The binder covers a mixed patch of its target: strands that offer aromatic, acidic and small polar side chains, bordered by loops rich in valine and phenylalanine. The target is a DUF6968 domain-containing protein from Xanthomonadaceae, and the binder is a 78-residue, mostly helical miniprotein. All structures here are computed models, and whether a mutation strengthens, weakens or maintains binding is likewise a computed judgment, not a measurement.

Target sequence: MTERIAERSLQYAVRGGGQRKDLVIRIFSPFIVPVGSVNFEVDGVVAGCRWELEGLPEKVSDTTYGADSVQALQLAANIDGVLAALRDKYDFYFRSGEPYFED

Starting binder: SIFNELIKRLVEVKKDSKSEEEMLKKMGEAMREFKEEVEADDSLSEEVKEEVKKALKSADFFRRLLNVVNEYYQKEYQ

Predicted starting complex, target first:
């Protein structure tokens, strides 16, 4: 039961001079991993925070985990690593038109 | 690292799961099986067996393991 709590609008283009298209990063409300969803005993709490990229041809989404809901949110919101891994296929831009990554 | 095989198994669980709830349950099962295999492995010292047992009870280890699994999954299947 997660709701969208934050989003950021960027743009992307396929490498090789493709047309720019909209890209939306979405972050969802953090949650505590329920005891019943893990069939394994651990000595504490694990939190998760789901994120997704909307607009790419492929679906890119996942959950980032943290020691509490604040840490899970913080780690999920730092999307730069995910975008960097996709740079072999795409170039990313701010809505202003400036490149997202400085090369 | 002794946990490399566990990571590979958990990535396969993630690929085969239809929901996060199903994934987490199956990962828990895989972790229990791995723990039993380590405990039964006579080539491992008692110190190593105890270290693995302690790590697999740790919530901090579990969350870091999940994030590593997700990182591998994203790099190989995106």
């Amino acid at each position: 039961m997660t709701e969208r709590i934050a989003e950021r609008s960027l743009q992307y283009a396929v490498r090789g001079g493709g047309q720019r298209k909209d890209l939306v990063i979405r972050i969802f409300s953090p949650f505590i991993v329920p005891v019943g969803s893990v069939n394994f005993e651990v000595d504490g709490v694990v939190a998760g925070c789901r994120w997704e990229l909307e607009g790419l041809p492929e679906k890119v989404s996942d959950t980032t985990y943290g020691a509490d809901s604040v840490q899970a949110l913080q780690l999920a919101a730092n999307i730069d690593g995910v975008l960097a891994a996709l740079r072999d296929k795409y170039d990313f831009y701010f809505r202003s038109g400036e490149p997202y990554f400085e090369d | 690292s002794i946990f490399n095989e566990l990571i590979k198994r958990l990535v396969e669980v993630k690929k085969d799961s239809k929901s996060e709830e199903e994934m987490l349950k199956k990962m828990g099962e895989a972790m229990r099986e791995f723990k039993e295999e380590v405990e039964a492995d006579d080539s491992l010292s008692e110190e190593v067996k105890e270290e693995v047992k302690k790590a697999l009870k740790s919530a901090d280890f579990f969350r870091r393991l999940l994030n590593v699994v997700n990182e591998y999954y994203q790099k190989e299947y995106q």

On the target, Trp51, Ser61, Asp62, Thr63 and Tyr65 lie in strands, while Phe31, Val33, Val38, Asn39, Phe40, Val42, Asp43 and Val46 lie in loops. The starting binder meets them mainly with helices 2 and 4. Its Arg63 and Leu66 cover Val46 and Tyr65, its Asn67 and Asn70 add hydrogen bonds along the strands, and its Lys14 forms a salt bridge with Asp62. This binder is the first current lead.

## Step 1: Lys57→Arg and Gln74→Asn

Binder Lys57, in helix 3, shares a backbone-to-backbone hydrogen bond with target Asp43. Binder Gln74, in helix 4, packs against target Asp62, hydrogen-bonds to it, and also reaches the backbone of Ser61. What happens when Lys57 becomes Arg and Gln74 becomes the shorter Asn?

Result: The pair is computed to be neutral, so the current lead stays. Arg57 keeps the backbone bond. Asn74 keeps only the hydrogen bond to Asp62, probably because its side chain is shorter.

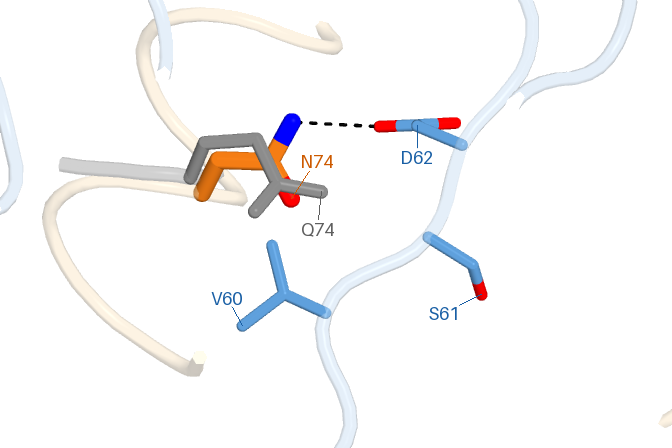
Gln74→Asn near target Val60, Ser61 and Asp62, with the old side chain gray, the new one orange and the target's residues blue. Only one of the repeated predictions is pictured each time, with dashes for its possible hydrogen bonds; only those that persist from model to model count as bonds in the text.

## Step 2: Glu20→Thr

In helix 2, binder Glu20 hydrogen-bonds to target Thr63 and Tyr65 and packs on Thr63. Can a small, uncharged Thr do the same job?

Result: This mutation is expected to hurt, and it is dropped. Thr20 only grazes Thr63 and Tyr65, and both hydrogen bonds are gone. The likely reason is reach: threonine is shorter than glutamate.

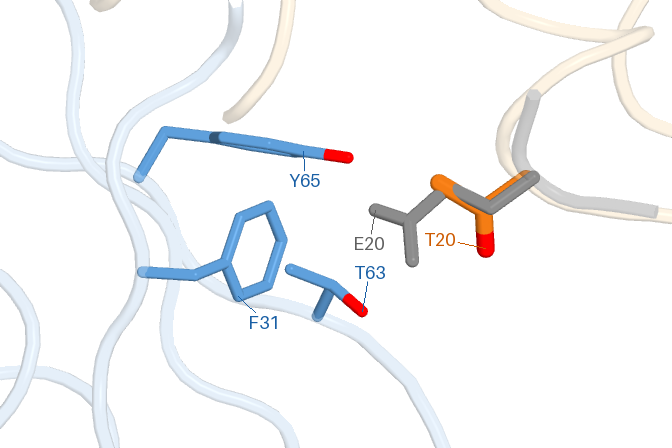
Glu20→Thr beside target Phe31, Thr63 and Tyr65.

## Step 3: Glu21→Tyr and Leu66→Tyr

Binder Glu21, in helix 2, lightly touches target Ser37. Binder Leu66, in helix 4, packs on target Tyr65. How does the interface respond to a tyrosine at both positions?

Result: Together they are computed to be unfavorable, and the current lead is unchanged. Yet Tyr21 now packs on Ser37 and Tyr66 still packs on Tyr65. The contacts don't explain the loss, and the pair can't show which mutation causes it.

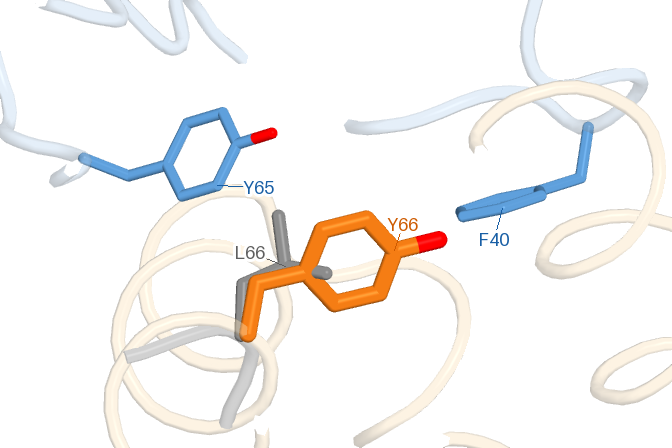
Leu66→Tyr with target Phe40 and Tyr65.

## Step 4: Arg63→Val

Binder Arg63, in helix 4, lies against target Val46, Gly66 and Ala67. Does this spot need a long, charged side chain, or will a compact hydrophobic one serve?

Result: Predicted affinity is essentially unchanged, so the lead keeps Arg63. Val63 packs on Val46, Tyr65 and Gly66 but loses Ala67. The surroundings are largely nonpolar, which may be why the charge can be spared.

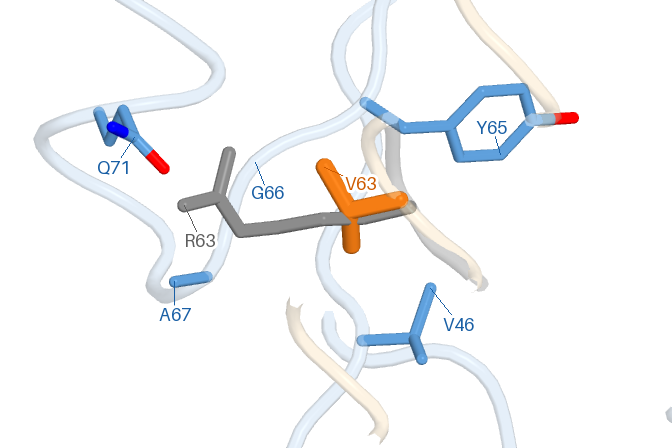
Arg63→Val among target Val46, Tyr65, Gly66, Ala67 and Gln71.

## Step 5: Leu24→Ala and Leu56→Glu

Binder Leu24, in helix 2, has light contact with target Val33, Ser37, Val38 and Tyr65. Binder Leu56, in helix 3, has light contact with Phe40, Glu41 and Val42. What if the first shrinks to Ala and the second becomes a charged Glu?

Result: The combination is expected to reduce affinity and is not kept. Ala24 touches only Val33 and Val38, and lightly. Glu56 gains a hydrogen bond from its backbone to Asn39, and binder Glu20 now packs on Phe31. Lost hydrophobic bulk is a plausible cause, though the two mutations can't be separated.

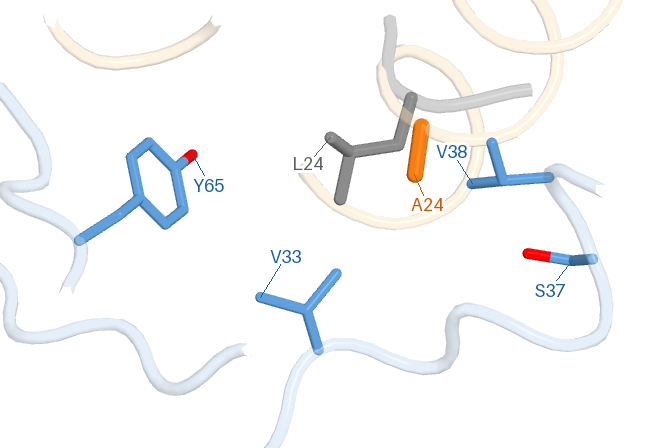
Leu24→Ala near target Val33, Ser37, Val38 and Tyr65.

## Step 6: Glu21→Leu and Arg32→His

Binder Glu21 still just touches target Ser37. Binder Arg32, also in helix 2, packs on target Phe40 and hydrogen-bonds to both the side chain and the backbone of Asn39. What follows from Leu at 21 and His at 32?

Result: A large loss is predicted, and the current lead stands. The model no longer places the binder with confidence, so no new contacts can be read. Neither mutation can be singled out.

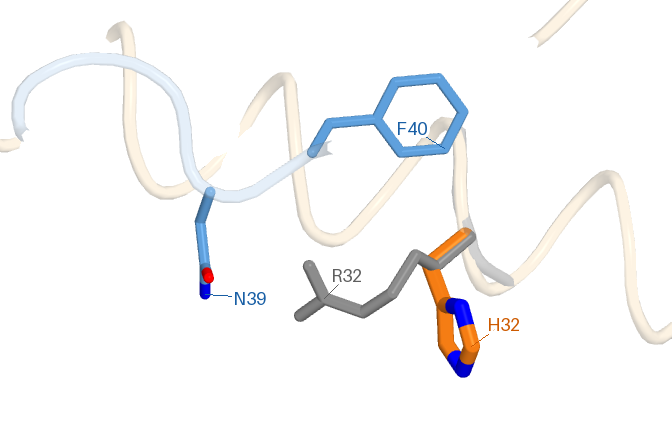
Arg32→His near target Asn39 and Phe40, with the variant laid onto the earlier design's pose.

## Step 7: Asn67→Asp

Binder Asn67, in helix 4, packs on target Tyr65 and hydrogen-bonds to its backbone. Asp is almost the same size but carries a negative charge. Is size enough?

Result: The mutation is computed to be unfavorable, and Asn67 remains. Asp67 holds no steady contact with the target. Since the two side chains are so alike in size, the added charge is the likely culprit.

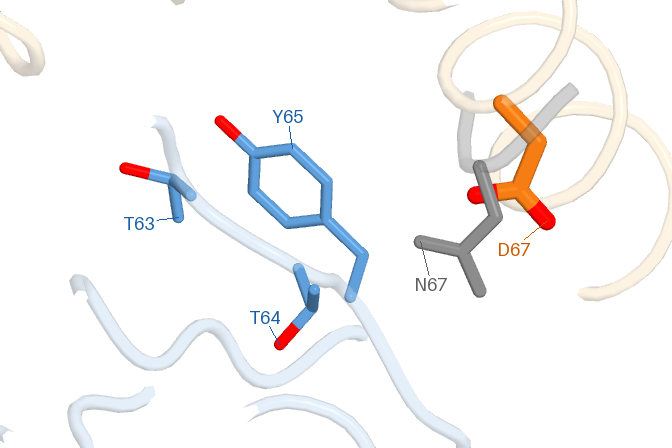
Asn67→Asp beside target Thr63, Thr64 and Tyr65.

## Step 8: Ala59→Gly

At binder position 59, in helix 4, Ala packs on target Val42 and Gly44, while its backbone hydrogen-bonds to Asp43. How much does one methyl group matter?

Result: Removing it is expected to hurt, so the lead keeps Ala59. Gly59 retains the backbone bond to Asp43 but loses the packing, and new packing of binder Leu24 on Val38 does not make up for it. Glycine's missing side chain is the simplest explanation.

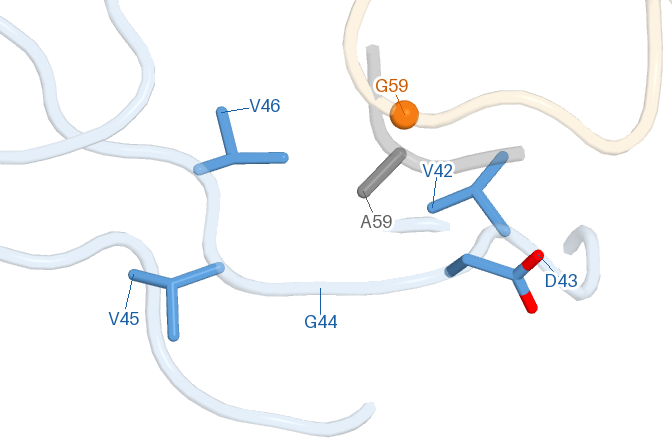
Ala59→Gly with target Val42, Asp43, Gly44, Val45 and Val46.

## Step 9: Glu21→Met and Glu29→Met

Two glutamates in binder helix 2 make only slight contact: Glu21 with target Ser37, and Glu29 with target Asn39. Would flexible, hydrophobic methionines use these places better?

Result: Computed binding holds level, and the lead is unchanged. Met21 packs on Pro34 and Met29 on Asn39. These extra contacts bring no predicted gain, perhaps because they sit at spots the interface uses only lightly.

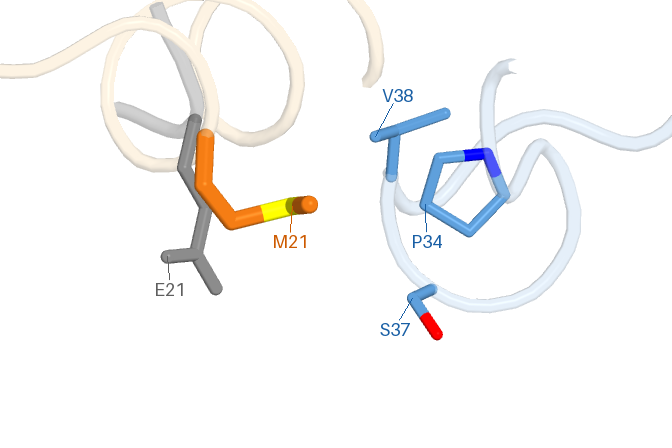
Glu21→Met near target Pro34, Ser37 and Val38.

## Step 10: Leu24→Phe and Phe62→Leu

Binder Leu24 lightly touches target Val33, Ser37, Val38 and Tyr65. Binder Phe62, in helix 4, packs on Val38 and Val42. What does moving the aromatic ring from position 62 to position 24 do?

Result: The exchange is expected to enhance affinity, and both mutations enter the current lead. Phe24 packs on Phe31, Val33, Pro34 and Tyr65, while Leu62 packs on Val35 and Val46. Binder Glu20 loses its hydrogen bond to Tyr65. A larger aromatic side chain at 24 probably suits these hydrophobic neighbors, but the step tests only the pair.

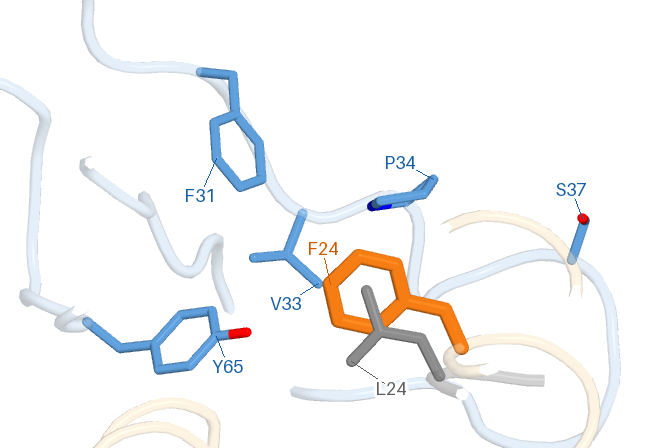
Leu24→Phe among target Phe31, Val33, Pro34, Ser37 and Tyr65.

## Step 11: Asn70→Phe

Binder Asn70, in helix 4, packs on target Asp62, hydrogen-bonds to it, and also bonds to the backbone of Thr63. Can aromatic bulk replace this polar role?

Result: It is computed to be strongly unfavorable, and Asn70 stays. Phe70 still packs on Asp62, but both hydrogen bonds vanish. A nonpolar ring can't replace them, which likely explains the drop.

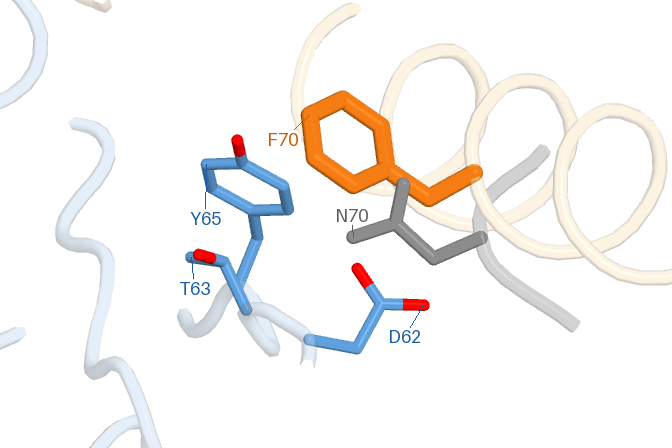
Asn70→Phe near target Asp62, Thr63 and Tyr65.

## Step 12: Glu20→Ile

In the current lead, binder Glu20 makes only slight contact with target Phe31 and Thr63. With so little at stake on paper, what does a hydrophobic Ile do here?

Result: This mutation is expected to hurt badly and is rejected. The model loses confidence in how the binder sits, leaving no contacts to interpret. Glu20's light touch does not account for so large an effect.

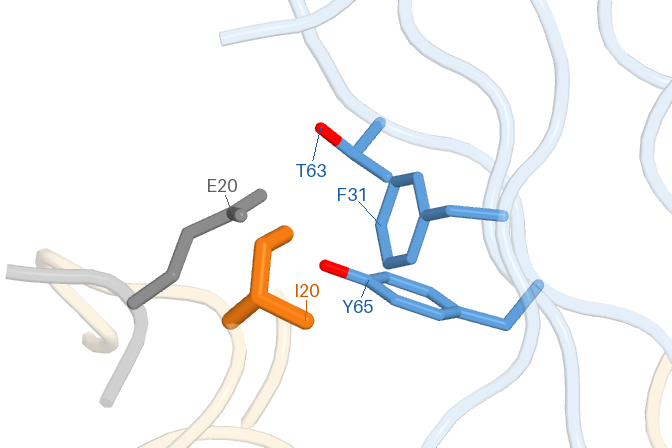
Glu20→Ile with target Phe31, Thr63 and Tyr65.

## Step 13: Ala59→Tyr and Arg63→Leu

Binder Ala59 packs on target Gly44, with its backbone bonded to Asp43. Binder Arg63 packs on Val46, Tyr65, Gly66 and Ala67. Do a large Tyr at 59 and a Leu at 63 improve the fit?

Result: The pair is computed to be far less favorable, and the lead is kept. Tyr59 packs on Val42, Val45, Val46 and Ala67 and bonds to the backbone of Val45. Leu63 keeps all its neighbors but Ala67. Binder Lys35 also gains a salt bridge with Glu41. However, the backbone bonds from positions 59 and 57 to Asp43 disappear, as does Asn70's bond to Asp62. Tyrosine's bulk may force this rearrangement, though Leu63 could contribute.

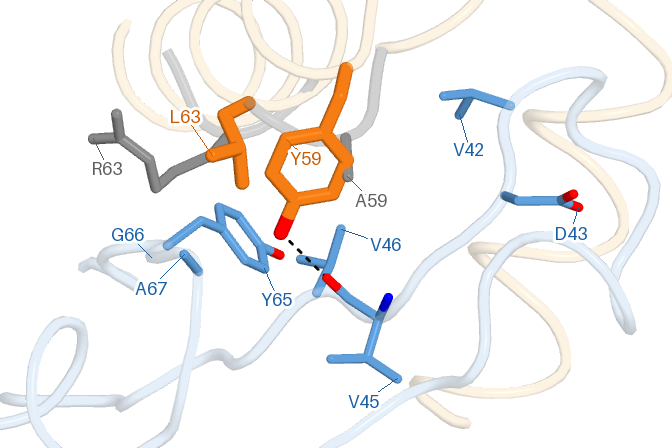
Ala59→Tyr and Arg63→Leu near target Val42, Asp43, Val45, Val46, Tyr65, Gly66 and Ala67.

## Step 14: Gln74→Arg

Binder Gln74 packs on target Asp62, hydrogen-bonds to it, and reaches the backbone of Ser61. What does a longer, positively charged side chain do in its place?

Result: Arg74 is expected to help, and it joins the current lead. It forms a salt bridge with Asp62 and packs on both Asp62 and Trp51, giving up the bond to Ser61. Opposite charges offer a natural explanation.

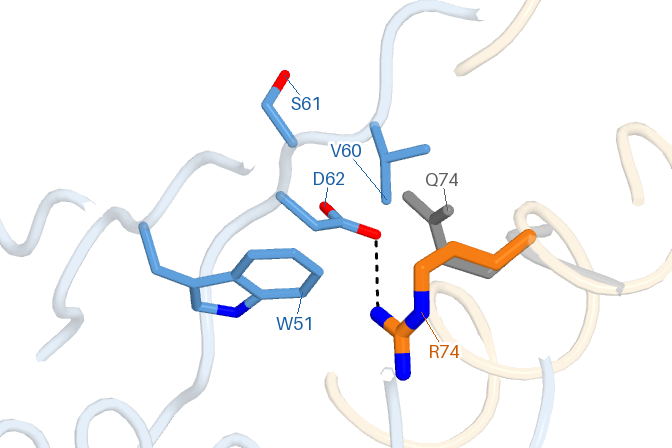
Gln74→Arg beside target Trp51, Val60, Ser61 and Asp62.

## Step 15: Arg32→Lys

Binder Arg32 now only brushes target Asn39 and Phe40. Does it matter which positive side chain sits here?

Result: Apparently not: the swap is computed to be neutral, and Arg32 stays. Lys32 has no steady contact, but little was there to lose, and the charge is preserved.

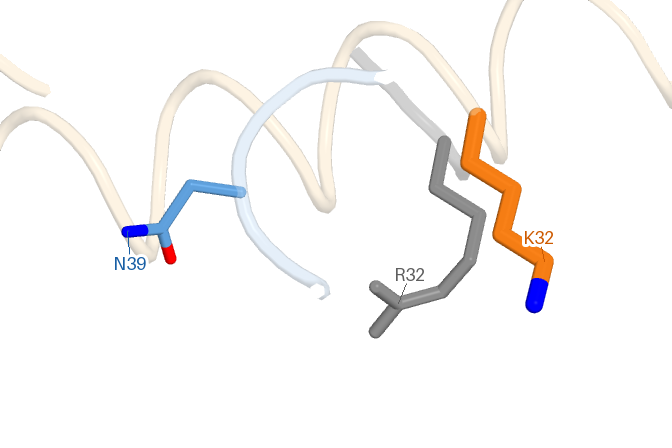
Arg32→Lys near target Asn39.

## Step 16: Ala59→Ser and Arg63→Val

Binder Ala59 packs on target Val42 and Gly44 and bonds through its backbone to Asp43. Binder Arg63 packs on Val46, Tyr65, Gly66 and Ala67. What do a small polar Ser and a compact Val do together?

Result: Together they are expected to enhance affinity, and both are carried forward. Ser59 keeps every contact of Ala59 and adds a hydrogen bond to Asp43. Val63 gives up only Ala67. Binder Arg32 regains a bond to the backbone of Asn39, and Leu62 reaches Phe40. Serine's small, polar side chain may be what helps, but the pair leaves the credit shared.

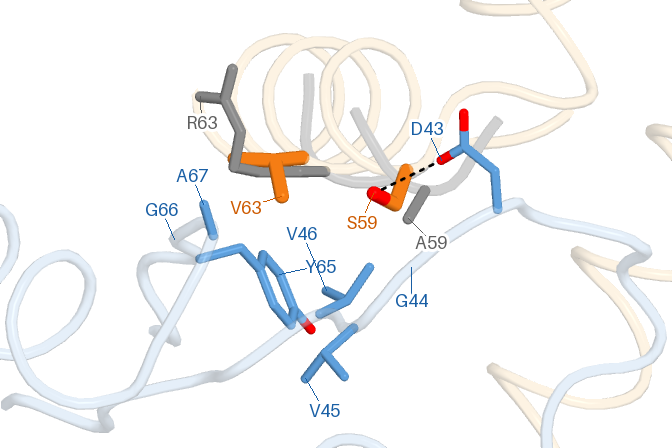
Ala59→Ser and Arg63→Val near target Asp43, Gly44, Val45, Val46, Tyr65, Gly66 and Ala67.

## Step 17: Lys35→Gln and Lys57→Arg

Binder Lys35, in helix 2, has no steady contact with the target. Binder Lys57 bonds backbone to backbone with target Asp43. Do Gln at 35 and Arg at 57 change anything?

Result: They are computed to be unfavorable together, so neither is kept. Yet Gln35 still touches nothing steadily and Arg57 keeps its bond. The contacts give no reason.

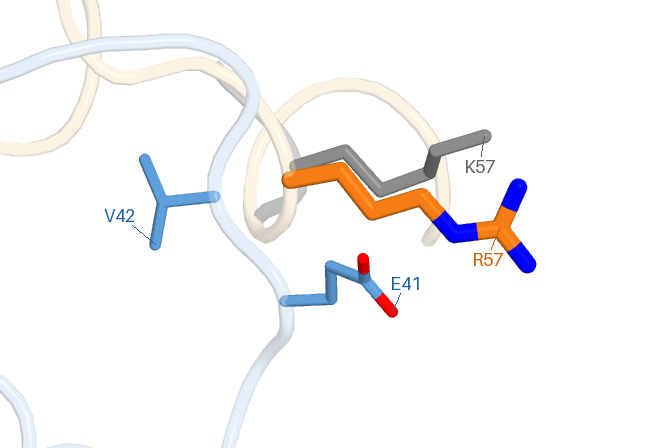
Lys57→Arg near target Glu41 and Val42.

## Step 18: Ser43→Lys and Lys57→Arg

Binder Ser43 sits in a loop without steady target contact, and binder Lys57 again holds its backbone bond to target Asp43. What does Lys at 43 do alongside Arg at 57?

Result: No net change is predicted, and the current lead stays. Lys43 makes no steady contact, and Arg57 keeps its bond. Binder Arg32 trades its bond to the backbone of Asn39 for a salt bridge with Glu41, an exchange that may roughly balance.

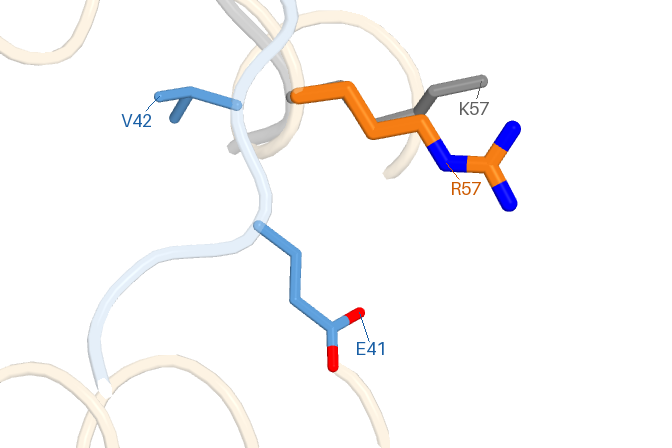
Lys57→Arg beside target Glu41 and Val42.

## The final design

The best design is the lead from step 16, with Phe24, Ser59, Leu62, Val63 and Arg74. It is computed to be far more favorable than the start, with a confidently modeled interface.

Final binder: SIFNELIKRLVEVKKDSKSEEEMFKKMGEAMREFKEEVEADDSLSEEVKEEVKKALKSSDFLVRLLNVVNEYYRKEYQ

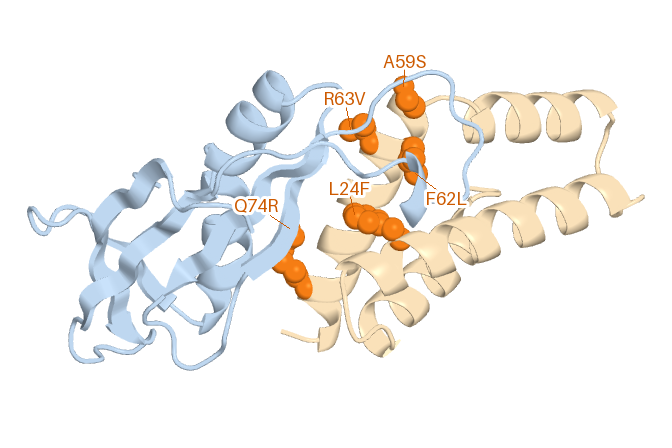
The whole final complex, target pale blue and binder pale orange, with the side chains that differ from the start as orange spheres.

## What this target wants from a binder

The predictions favor positive charge facing the target's Asp62: Arg74 is the clearest single gain, and Lys14 contributes a second salt bridge. Beside them, positions 67 and 70 call for neutral, polar Asn. A negative charge at 67 or an aromatic ring at 70 is expected to hurt.

Near Val33, Val38 and Tyr65, position 24 appears to want a large hydrophobic side chain, though both of its tests came with a partner mutation. Position 59, close to Asp43 and Gly44, favors something small but not absent: Gly is unfavorable alone, Tyr fails alongside Leu63, and Ser does well alongside Val63. Position 63 accepts Val in place of Arg.

Glu20 is best left alone, since both Thr and Ile are predicted to hurt, even if its contacts don't fully show why. Finally, more contact is not always better: Met21 with Met29, and Tyr59 with Leu63, all add packing without any predicted benefit.